# Substitutions in an antibody Fv modelled against a cysteine proteinase inhibitor

The target was a cysteine proteinase inhibitor from Bryopsida: MLGGKKEVDVQDTNSLEIDELANFAVSEHNNRQNSLEKMNLSKVISCHKQVVSGLMYHFVLEVEQGSQPKQYEAKVWVKPGGASKKLEEFKPKDA

The starting Fv, numbered sequentially along each chain, was: VH: QVQLQESGPGLVAPSQSLSITCTVSGFSLTSYPVNWVRQPPGKGLEWLGMIRGRGSTSYNSALKSRLSISKDNSKSQVFLKMNSLHTDDTARYYCAREYLDIFDYWGQGTTVTVSS VL: DIVLTQSPASLSASVGETVTITCRASGNINGWLAWYQQKQGKSPQLLVYYANQLADGVPSRFSGSGSGTQYSLKINSLQPDDFGSYYCQHTDKTSTFGGGTKLEIK

The two are predicted to dock like this:
Amino acid sequence: MLGGKKEVDVQDTNSLEIDELANFAVSEHNNRQNSLEKMNLSKVISCHKQVVSGLMYHFVLEVEQGSQPKQYEAKVWVKPGGASKKLEEFKPKDA
Amino acid sequence: QVQLQESGPGLVAPSQSLSITCTVSGFSLTSYPVNWVRQPPGKGLEWLGMIRGRGSTSYNSALKSRLSISKDNSKSQVFLKMNSLHTDDTARYYCAREYLDIFDYWGQGTTVTVSS
Amino acid sequence: DIVLTQSPASLSASVGETVTITCRASGNINGWLAWYQQKQGKSPQLLVYYANQLADGVPSRFSGSGSGTQYSLKINSLQPDDFGSYYCQHTDKTSTFGGGTKLEIK
Repeated sequence: MLGGKKEVDVQDTNSLEIDELANFAVSEHNNRQNSLEKMNLSKVISCHKQVVSGLMYHFVLEVEQGSQPKQYEAKVWVKPGGASKKLEEFKPKDA
Repeated sequence: QVQLQESGPGLVAPSQSLSITCTVSGFSLTSYPVNWVRQPPGKGLEWLGMIRGRGSTSYNSALKSRLSISKDNSKSQVFLKMNSLHTDDTARYYCAREYLDIFDYWGQGTTVTVSS
Repeated sequence: DIVLTQSPASLSASVGETVTITCRASGNINGWLAWYQQKQGKSPQLLVYYANQLADGVPSRFSGSGSGTQYSLKINSLQPDDFGSYYCQHTDKTSTFGGGTKLEIK
């Protein structure tokens, strides 16, 4: 079940993998919450890819909510060919 | 519908430079890397290099000194340039779209013959 | 840099047979391996990605397996359209192909 993990150099990868999926995670989280203050993605701190049935992206994100920077962990599942993606996890990172 | 099409010179003399254009449709060059691969007659596939959505490049280390990959996002074109051609550079040259570390769409390729 | 060694380099088989092609990596590639089919005169086409996942439209008689440094492509019940060349590929910032396996009709 668990495939190999691969670190992604967030400065040296294509913009679709990092920008699209990280923004998808933040946007999907915002859509699931009934908060007046939406989160905005500031940057991707780190990313791992993992082979599952599809591909799991493990992000550490920096977001802003009410002008306050915060860090979150997110898991985004994606599959080639089907254009499917799903937010599997979005939680505060313990500092 | 995703398509890639290579256009090149056909015949080129040794010591000259090769320029090939990959024209894409059905996707944005800012969103997907494009890779270049060649295949000499009767031989296997050899990866040459790639250009990412953000414009950074990576090259085959054995060929790096002779290769340059660039693009024009607004024209949906990716360019391969190879200098100092030898007859061993005779091959079919392909461009391919990369998505999630796989090459999911390929052009039909263009044949380049290096001969005096 | 990772080197992929494919074997055999060529293989003759009859329609209906089962064949296996192997790909060995010079270091652990953690399942980051794809298989491509290239029919004579045509562009390569993706068959298997991430070692064991079939691309859309690929018949279930194709299967990929392996981990670490050892990977295989198995083709059950060969059909006439399966003859051609097969390549394994690893991508990690750069890309590399195995040397290929030519599958010919016996």

All structures and outcomes were computed predictions, and none was tested by experiment.

## CDR-H3 and the neighbouring VL aromatics

VH p.Leu100Tyr pushed predicted binding upward. In CDR-H3, the leucine had rested against target Leu55, Tyr57, Val78 and Pro80. Tyrosine kept these partners and also reached target Leu16, Glu17 and Leu21, suggesting that its larger ring bridged the target's strands and helix. The mutant became the working design, despite losing the salt bridge from VH Asp101 to target Lys6.

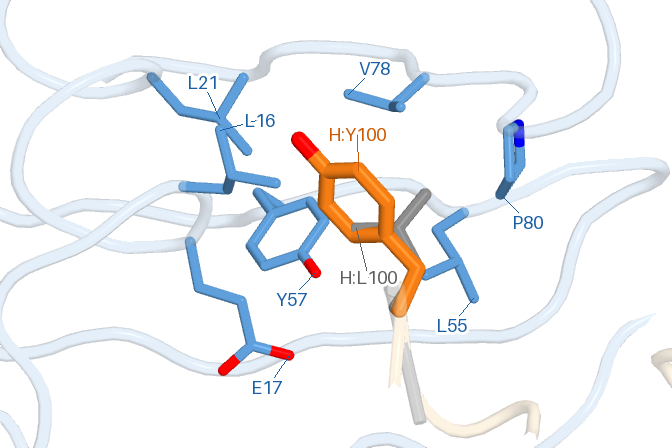
VH p.Leu100Tyr is shown with the old side chain in gray, the new one in orange and target residues, including Leu21, Leu55 and Tyr57, in blue. Dashes in these pictures mark polar contacts in a single prediction; only those that persist from model to model count as bonds in the text.

Against the working design, VL p.Trp32Phe likely won on modelled binding. This CDR-L1 tryptophan had lain against target Lys6, Lys49, Gln50, Val51 and Leu55, and phenylalanine retained all but Gln50. The smaller ring may have fitted more comfortably, although no new contact accounted for the gain. The substitution was carried forward.

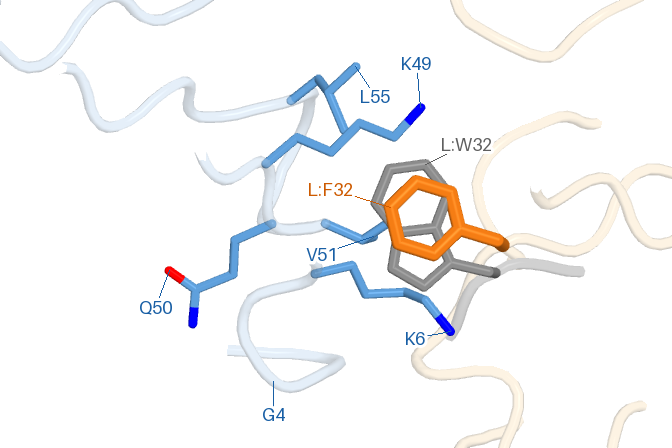
VL p.Trp32Phe is shown with target Lys6, Lys49, Gln50, Val51 and Leu55.

With VH p.Asp101Leu and VL p.Tyr49Phe, predicted binding weakened. VH Leu101 still touched target Lys49 but could not keep the aspartate's salt bridge, and VL Asp92 paired with that lysine instead. At VL framework position 49, either ring only grazed target Pro80 and Gly81. Removing the CDR-H3 charge was a plausible cause, but the substitutions were not tested separately. Neither was kept.

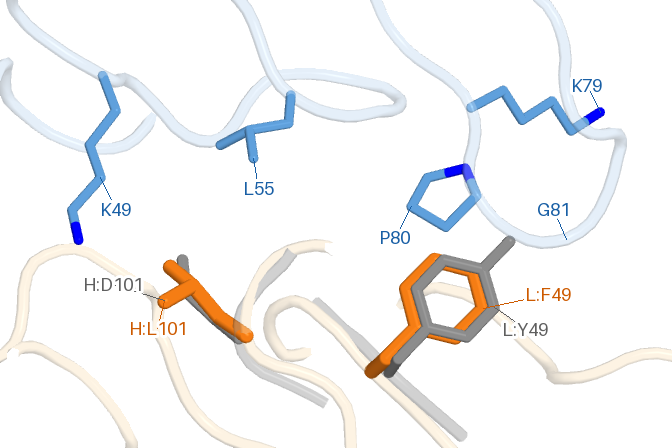
VH p.Asp101Leu and VL p.Tyr49Phe are shown with target Lys49, Lys79, Pro80 and Gly81.

The binder was next changed by VL p.Phe32Glu, and a large impairment of computed binding followed. Glutamate formed a salt bridge with target Lys6 but gave up the ring's packing against target Lys49, Val51 and Leu55. VH contacts with target Asp12, Ser15 and Leu16 also disappeared. A charge pair apparently could not replace nonpolar cover of this patch, and VL Phe32 stayed.

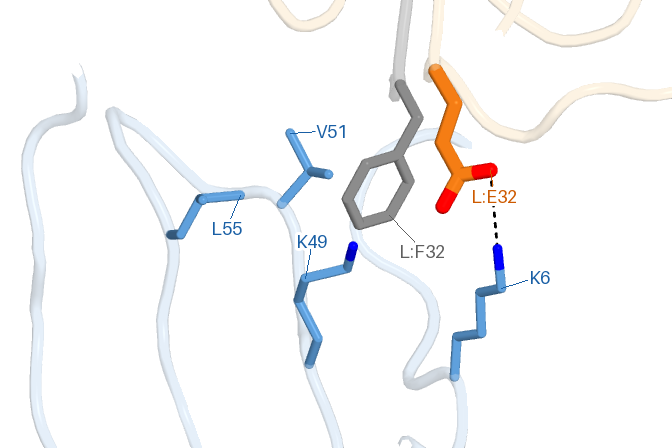
VL p.Phe32Glu is shown with target Lys6, Lys49, Val51 and Leu55.

## CDR-L2, CDR-L1 and the base of CDR-H3

The mutant carrying VH p.Phe103Trp and VL p.Gln53Glu was predicted to bind the target better. VL Gln53 had touched target Ser53 and hydrogen-bonded to target Lys79, whereas the glutamate lay against target Pro80. VH Tyr99 and Tyr100 shifted from target Pro80 to Gly82, whose backbone formed a hydrogen bond with VH Tyr99. Neither residue at VH position 103 contacted the target consistently, so any effect there was presumably indirect. Both substitutions entered the working design, their separate contributions unknown.

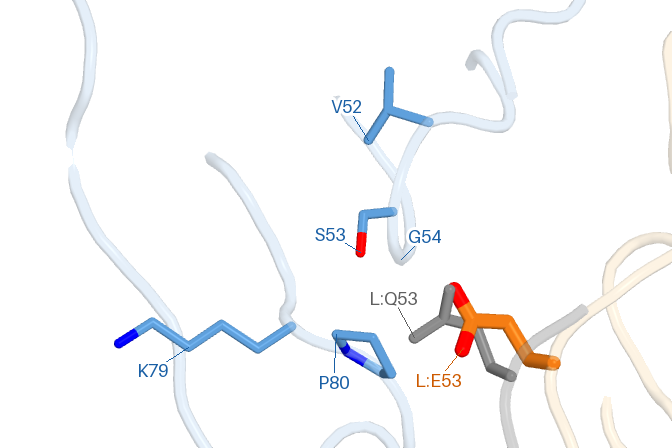
VL p.Gln53Glu is shown with target Ser53, Lys79 and Pro80.

VL p.Asn30Asp moved predicted binding essentially nowhere. The CDR-L1 asparagine had touched target Gly4, while aspartate also bonded to that residue's backbone and reached target Gly3 and Lys6. Losses elsewhere, including the contact between VH Tyr99 and target Leu16, may have offset these additions. The substitution was not adopted.

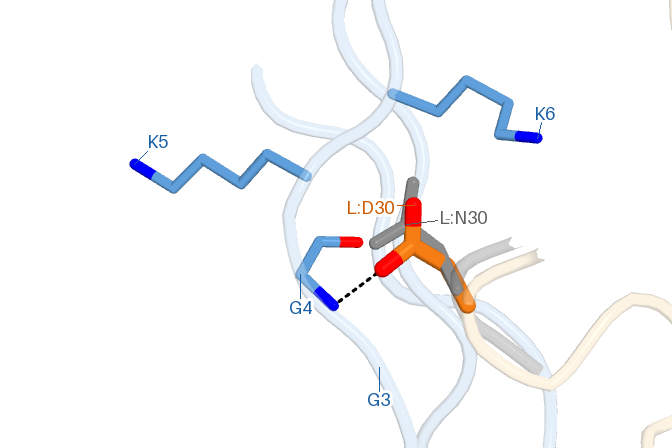
VL p.Asn30Asp is shown with target Gly3, Gly4, Lys5 and Lys6.

## The VH loops near the target helix

Compared with the working design, VH p.Thr30Tyr likely tied on modelled binding. The CDR-H1 threonine had made a backbone hydrogen bond to target Ser15, whereas tyrosine only brushed target Asn14 and Leu16. The bond thus seemed dispensable, and the larger side chain found no firm partner. VH Thr30 was retained.

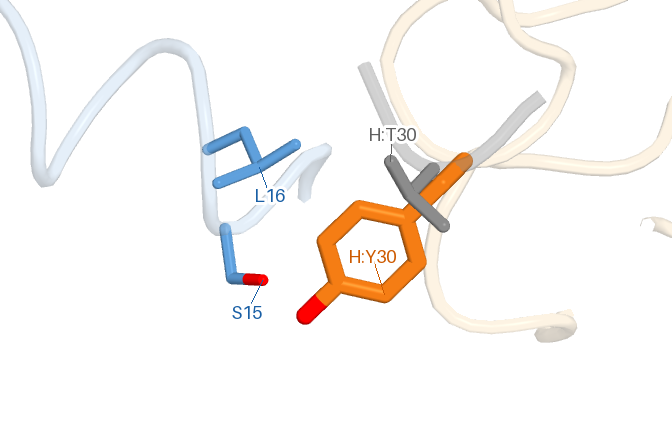
VH p.Thr30Tyr is shown with target Ser15 and Leu16.

With VH p.Gly53Ser, predicted binding held steady. The CDR-H2 glycine had scarcely reached target Ser15. Serine hydrogen-bonded to target Asn14, which VH Arg52 now also touched, but VH Thr30 lost its bond to target Ser15 and VH Tyr99 left target Leu16. The exchange appeared roughly even, and the mutant was set aside.

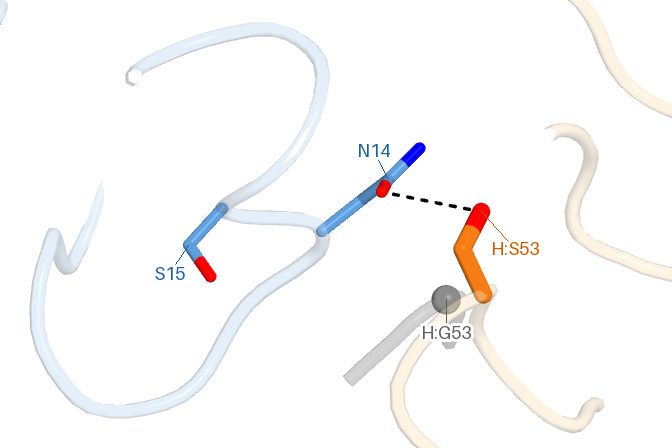
VH p.Gly53Ser is shown with target Asn14 and Ser15.

The binder was then altered by VH p.Thr30Gln, with no net effect on computed binding. The backbone bond to target Ser15 was again lost, and glutamine made no lasting contact in its place. Together with the tyrosine mutant, this suggested that the position contributed little. The working design was unchanged.

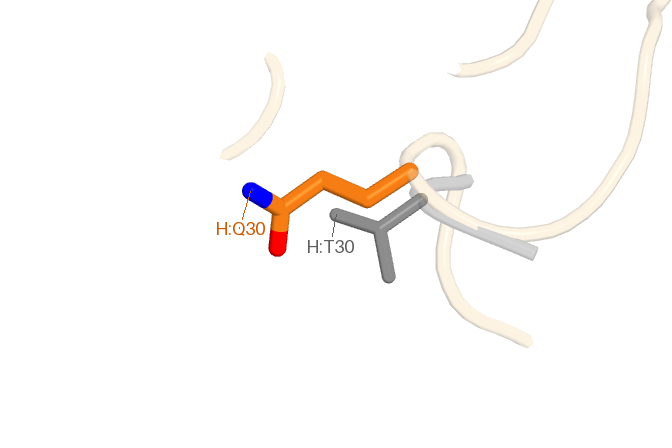
VH p.Thr30Gln is shown with no target residue close enough to be drawn.

The mutant combining VH p.Pro33Tyr and VL p.Asn52Asp bound the target better in the prediction. The CDR-H1 proline had rested on target Asn14, whereas tyrosine hydrogen-bonded to target Glu17 and the backbone of target Leu16. VH Tyr100 gained a bond to target Glu20, although the bonds from VH Thr30 to target Ser15 and from VH Tyr99 to target Gly82 were lost. VL residue 52 touched target Met1 both before and after. Polar anchoring on the helix offered a reasonable explanation, but neither substitution could be credited alone. Both were carried forward.

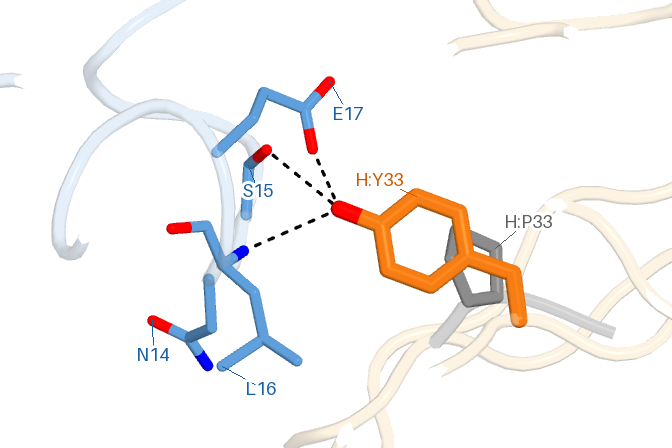
VH p.Pro33Tyr is shown with target Asn14, Ser15, Leu16 and Glu17.

VH p.Tyr99Gln pushed predicted binding downward. The CDR-H3 tyrosine had lain against target Gly82, while glutamine found no stable partner, and the neighbouring VH Tyr100 lost its bond to target Glu20. A flat ring probably suited the exposed backbone of a glycine and may also have steadied its neighbour. VH Tyr99 was kept.

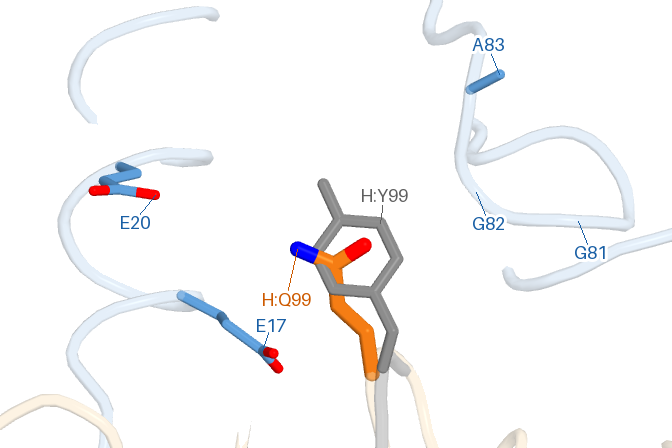
VH p.Tyr99Gln is shown with target Glu20, Gly81, Gly82 and Ala83.

Against the working design, the reversion VH p.Tyr33Pro together with VH p.Tyr100Gln likely lost on modelled binding. Proline returned to target Asn14, giving up the hydrogen bonds to the helix. Glutamine kept only target Glu17, abandoning target Glu20, Leu21, Leu55, Tyr57, Val78 and Gly82. Either loss could have explained the decline, which came despite a restored salt bridge from VH Asp101 to target Lys6. Both tyrosines remained.

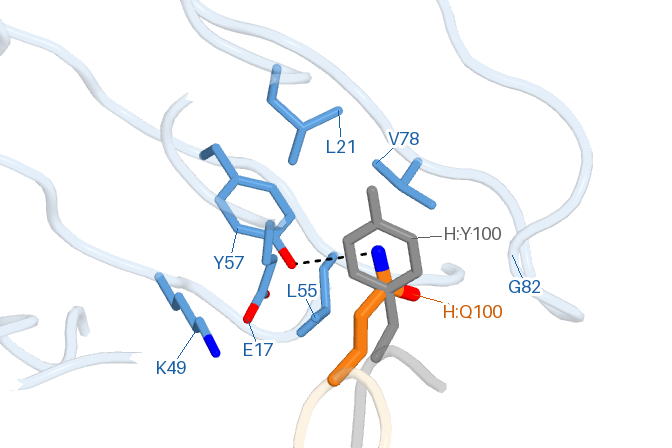
VH p.Tyr100Gln is shown with target Glu17, Leu21, Leu55, Tyr57 and Val78.

## The VL loops and CDR-H3 around the target strands

With VL p.Phe32Val and VL p.Tyr50Glu, predicted binding weakened sharply. Both rings had covered target Val51 and Leu55, and VL Tyr50 in CDR-L2 had also touched target Gly54. The mutant could not be placed reliably on the target, so its contacts were unknown. A short side chain and a charged one presumably covered this nonpolar surface poorly. The pair was discarded.

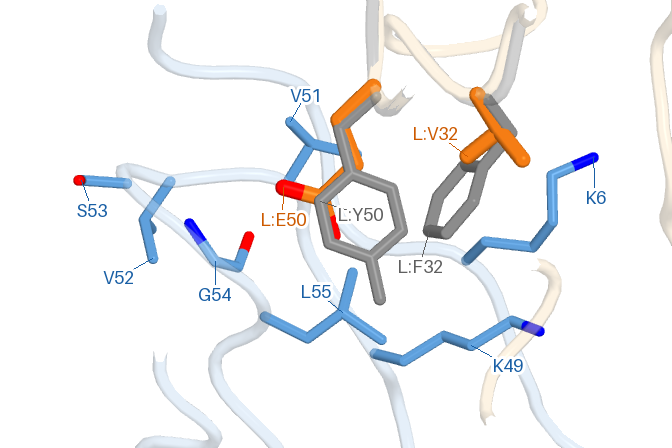
VL p.Phe32Val and VL p.Tyr50Glu are shown laid onto the working design's pose, with target Lys49, Val51, Gly54 and Leu55.

Changing the binder by VH p.Tyr100Trp and VL p.Phe32Leu brought a large impairment of computed binding. Tryptophan preserved much of the tyrosine's packing and bonded to the backbone of target Gly82, but lost target Leu55 and the bond to target Glu20. Leucine retained only target Val51 among the phenylalanine's partners. Withdrawal of both positions from target Leu55 may have outweighed the new hydrogen bonds, although the cost of each substitution was unresolved. Neither was adopted.

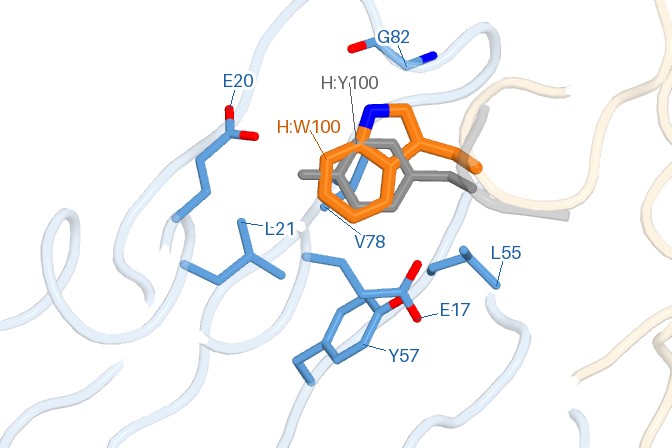
VH p.Tyr100Trp is shown with target Glu20, Leu21, Leu55, Tyr57 and Gly82.

The mutant with VL p.Asp52Asn and VL p.Glu53Asn was predicted to bind the target worse. The acidic CDR-L2 residues had rested against target Met1 and Pro80, respectively, and the asparagines only skimmed the same partners. Looser packing or the loss of negative charge could have been responsible, though neither acid had formed a salt bridge with the target. Both acids were retained.

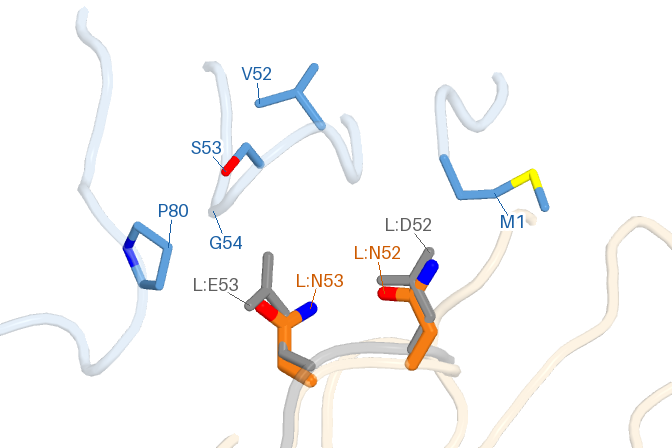
VL p.Asp52Asn and VL p.Glu53Asn are shown with target Met1, Ser53 and Pro80.

VH p.Ile102Phe together with VL p.Tyr50Arg drove predicted binding far downward. The CDR-H3 isoleucine had touched target Gly81, whereas phenylalanine made no persistent contact. Arginine still lay against target Val51 and Leu55 but no longer reached target Gly54. VH Tyr99 also lost target Gly82, and VH Tyr100 lost target Glu20 and Leu21. Extra bulk in CDR-H3, a charge on a nonpolar patch, or both may have unsettled the interface. Neither substitution was kept.

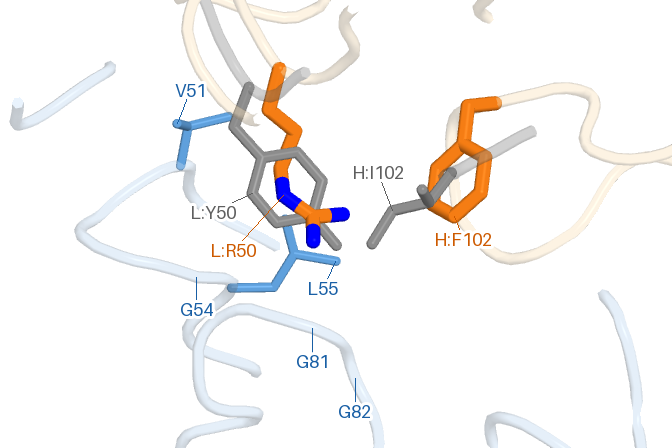
VH p.Ile102Phe and VL p.Tyr50Arg are shown with target Val51, Gly54, Leu55, Gly81 and Gly82.

## The interface as a whole

The best design carried VH p.Pro33Tyr, p.Leu100Tyr and p.Phe103Trp, together with VL p.Trp32Phe, p.Asn52Asp and p.Gln53Glu. It was predicted to bind far better than the starting Fv, and its interface was modelled with confidence.

Its sequence was: VH: QVQLQESGPGLVAPSQSLSITCTVSGFSLTSYYVNWVRQPPGKGLEWLGMIRGRGSTSYNSALKSRLSISKDNSKSQVFLKMNSLHTDDTARYYCAREYYDIWDYWGQGTTVTVSS VL: DIVLTQSPASLSASVGETVTITCRASGNINGFLAWYQQKQGKSPQLLVYYADELADGVPSRFSGSGSGTQYSLKINSLQPDDFGSYYCQHTDKTSTFGGGTKLEIK

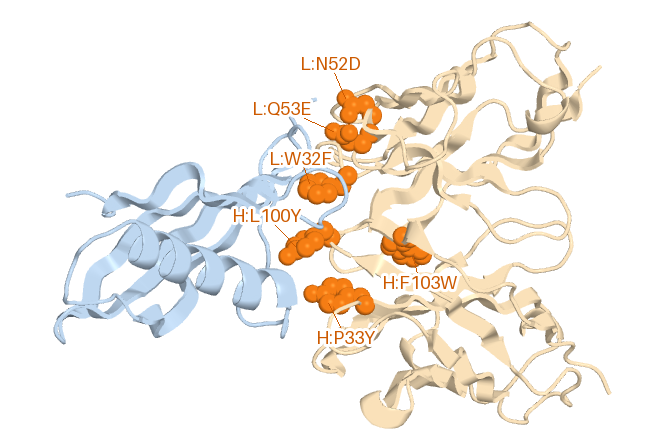
The whole final complex is shown with the target in pale blue, the binder in pale orange and the side chains that differ from the start as orange spheres.

The predictions favoured aromatic cover of the target's nonpolar strand surface. This came from tyrosine at VH 100, spanning target Leu55, Tyr57, Val78 and the helix, and from phenylalanine at VL 32 and tyrosine at VL 50, both over target Val51 and Leu55. They also favoured tyrosine at VH 99, against target Gly82.

Around this core, the favoured design had a hydrogen-bonding tyrosine at VH 33, aspartate at VH 101 opposite target Lys49, isoleucine at VH 102, tryptophan at VH 103 and acids at VL 52 and 53. These preferences, like that at VL 50, rested on paired substitutions and were less certain. VL Asp92 and Lys93 formed salt bridges with target Lys6 and Asp12, and VH Arg54 with target Asp19, but none was varied.

The predictions disfavoured replacing the central rings with charged, polar or aliphatic side chains, even where a salt bridge or hydrogen bond appeared in return. Size alone was no guide, since phenylalanine outperformed tryptophan at VL 32, and the substitutions tried at VH 30, VH 53 and VL 30 brought no predicted gain.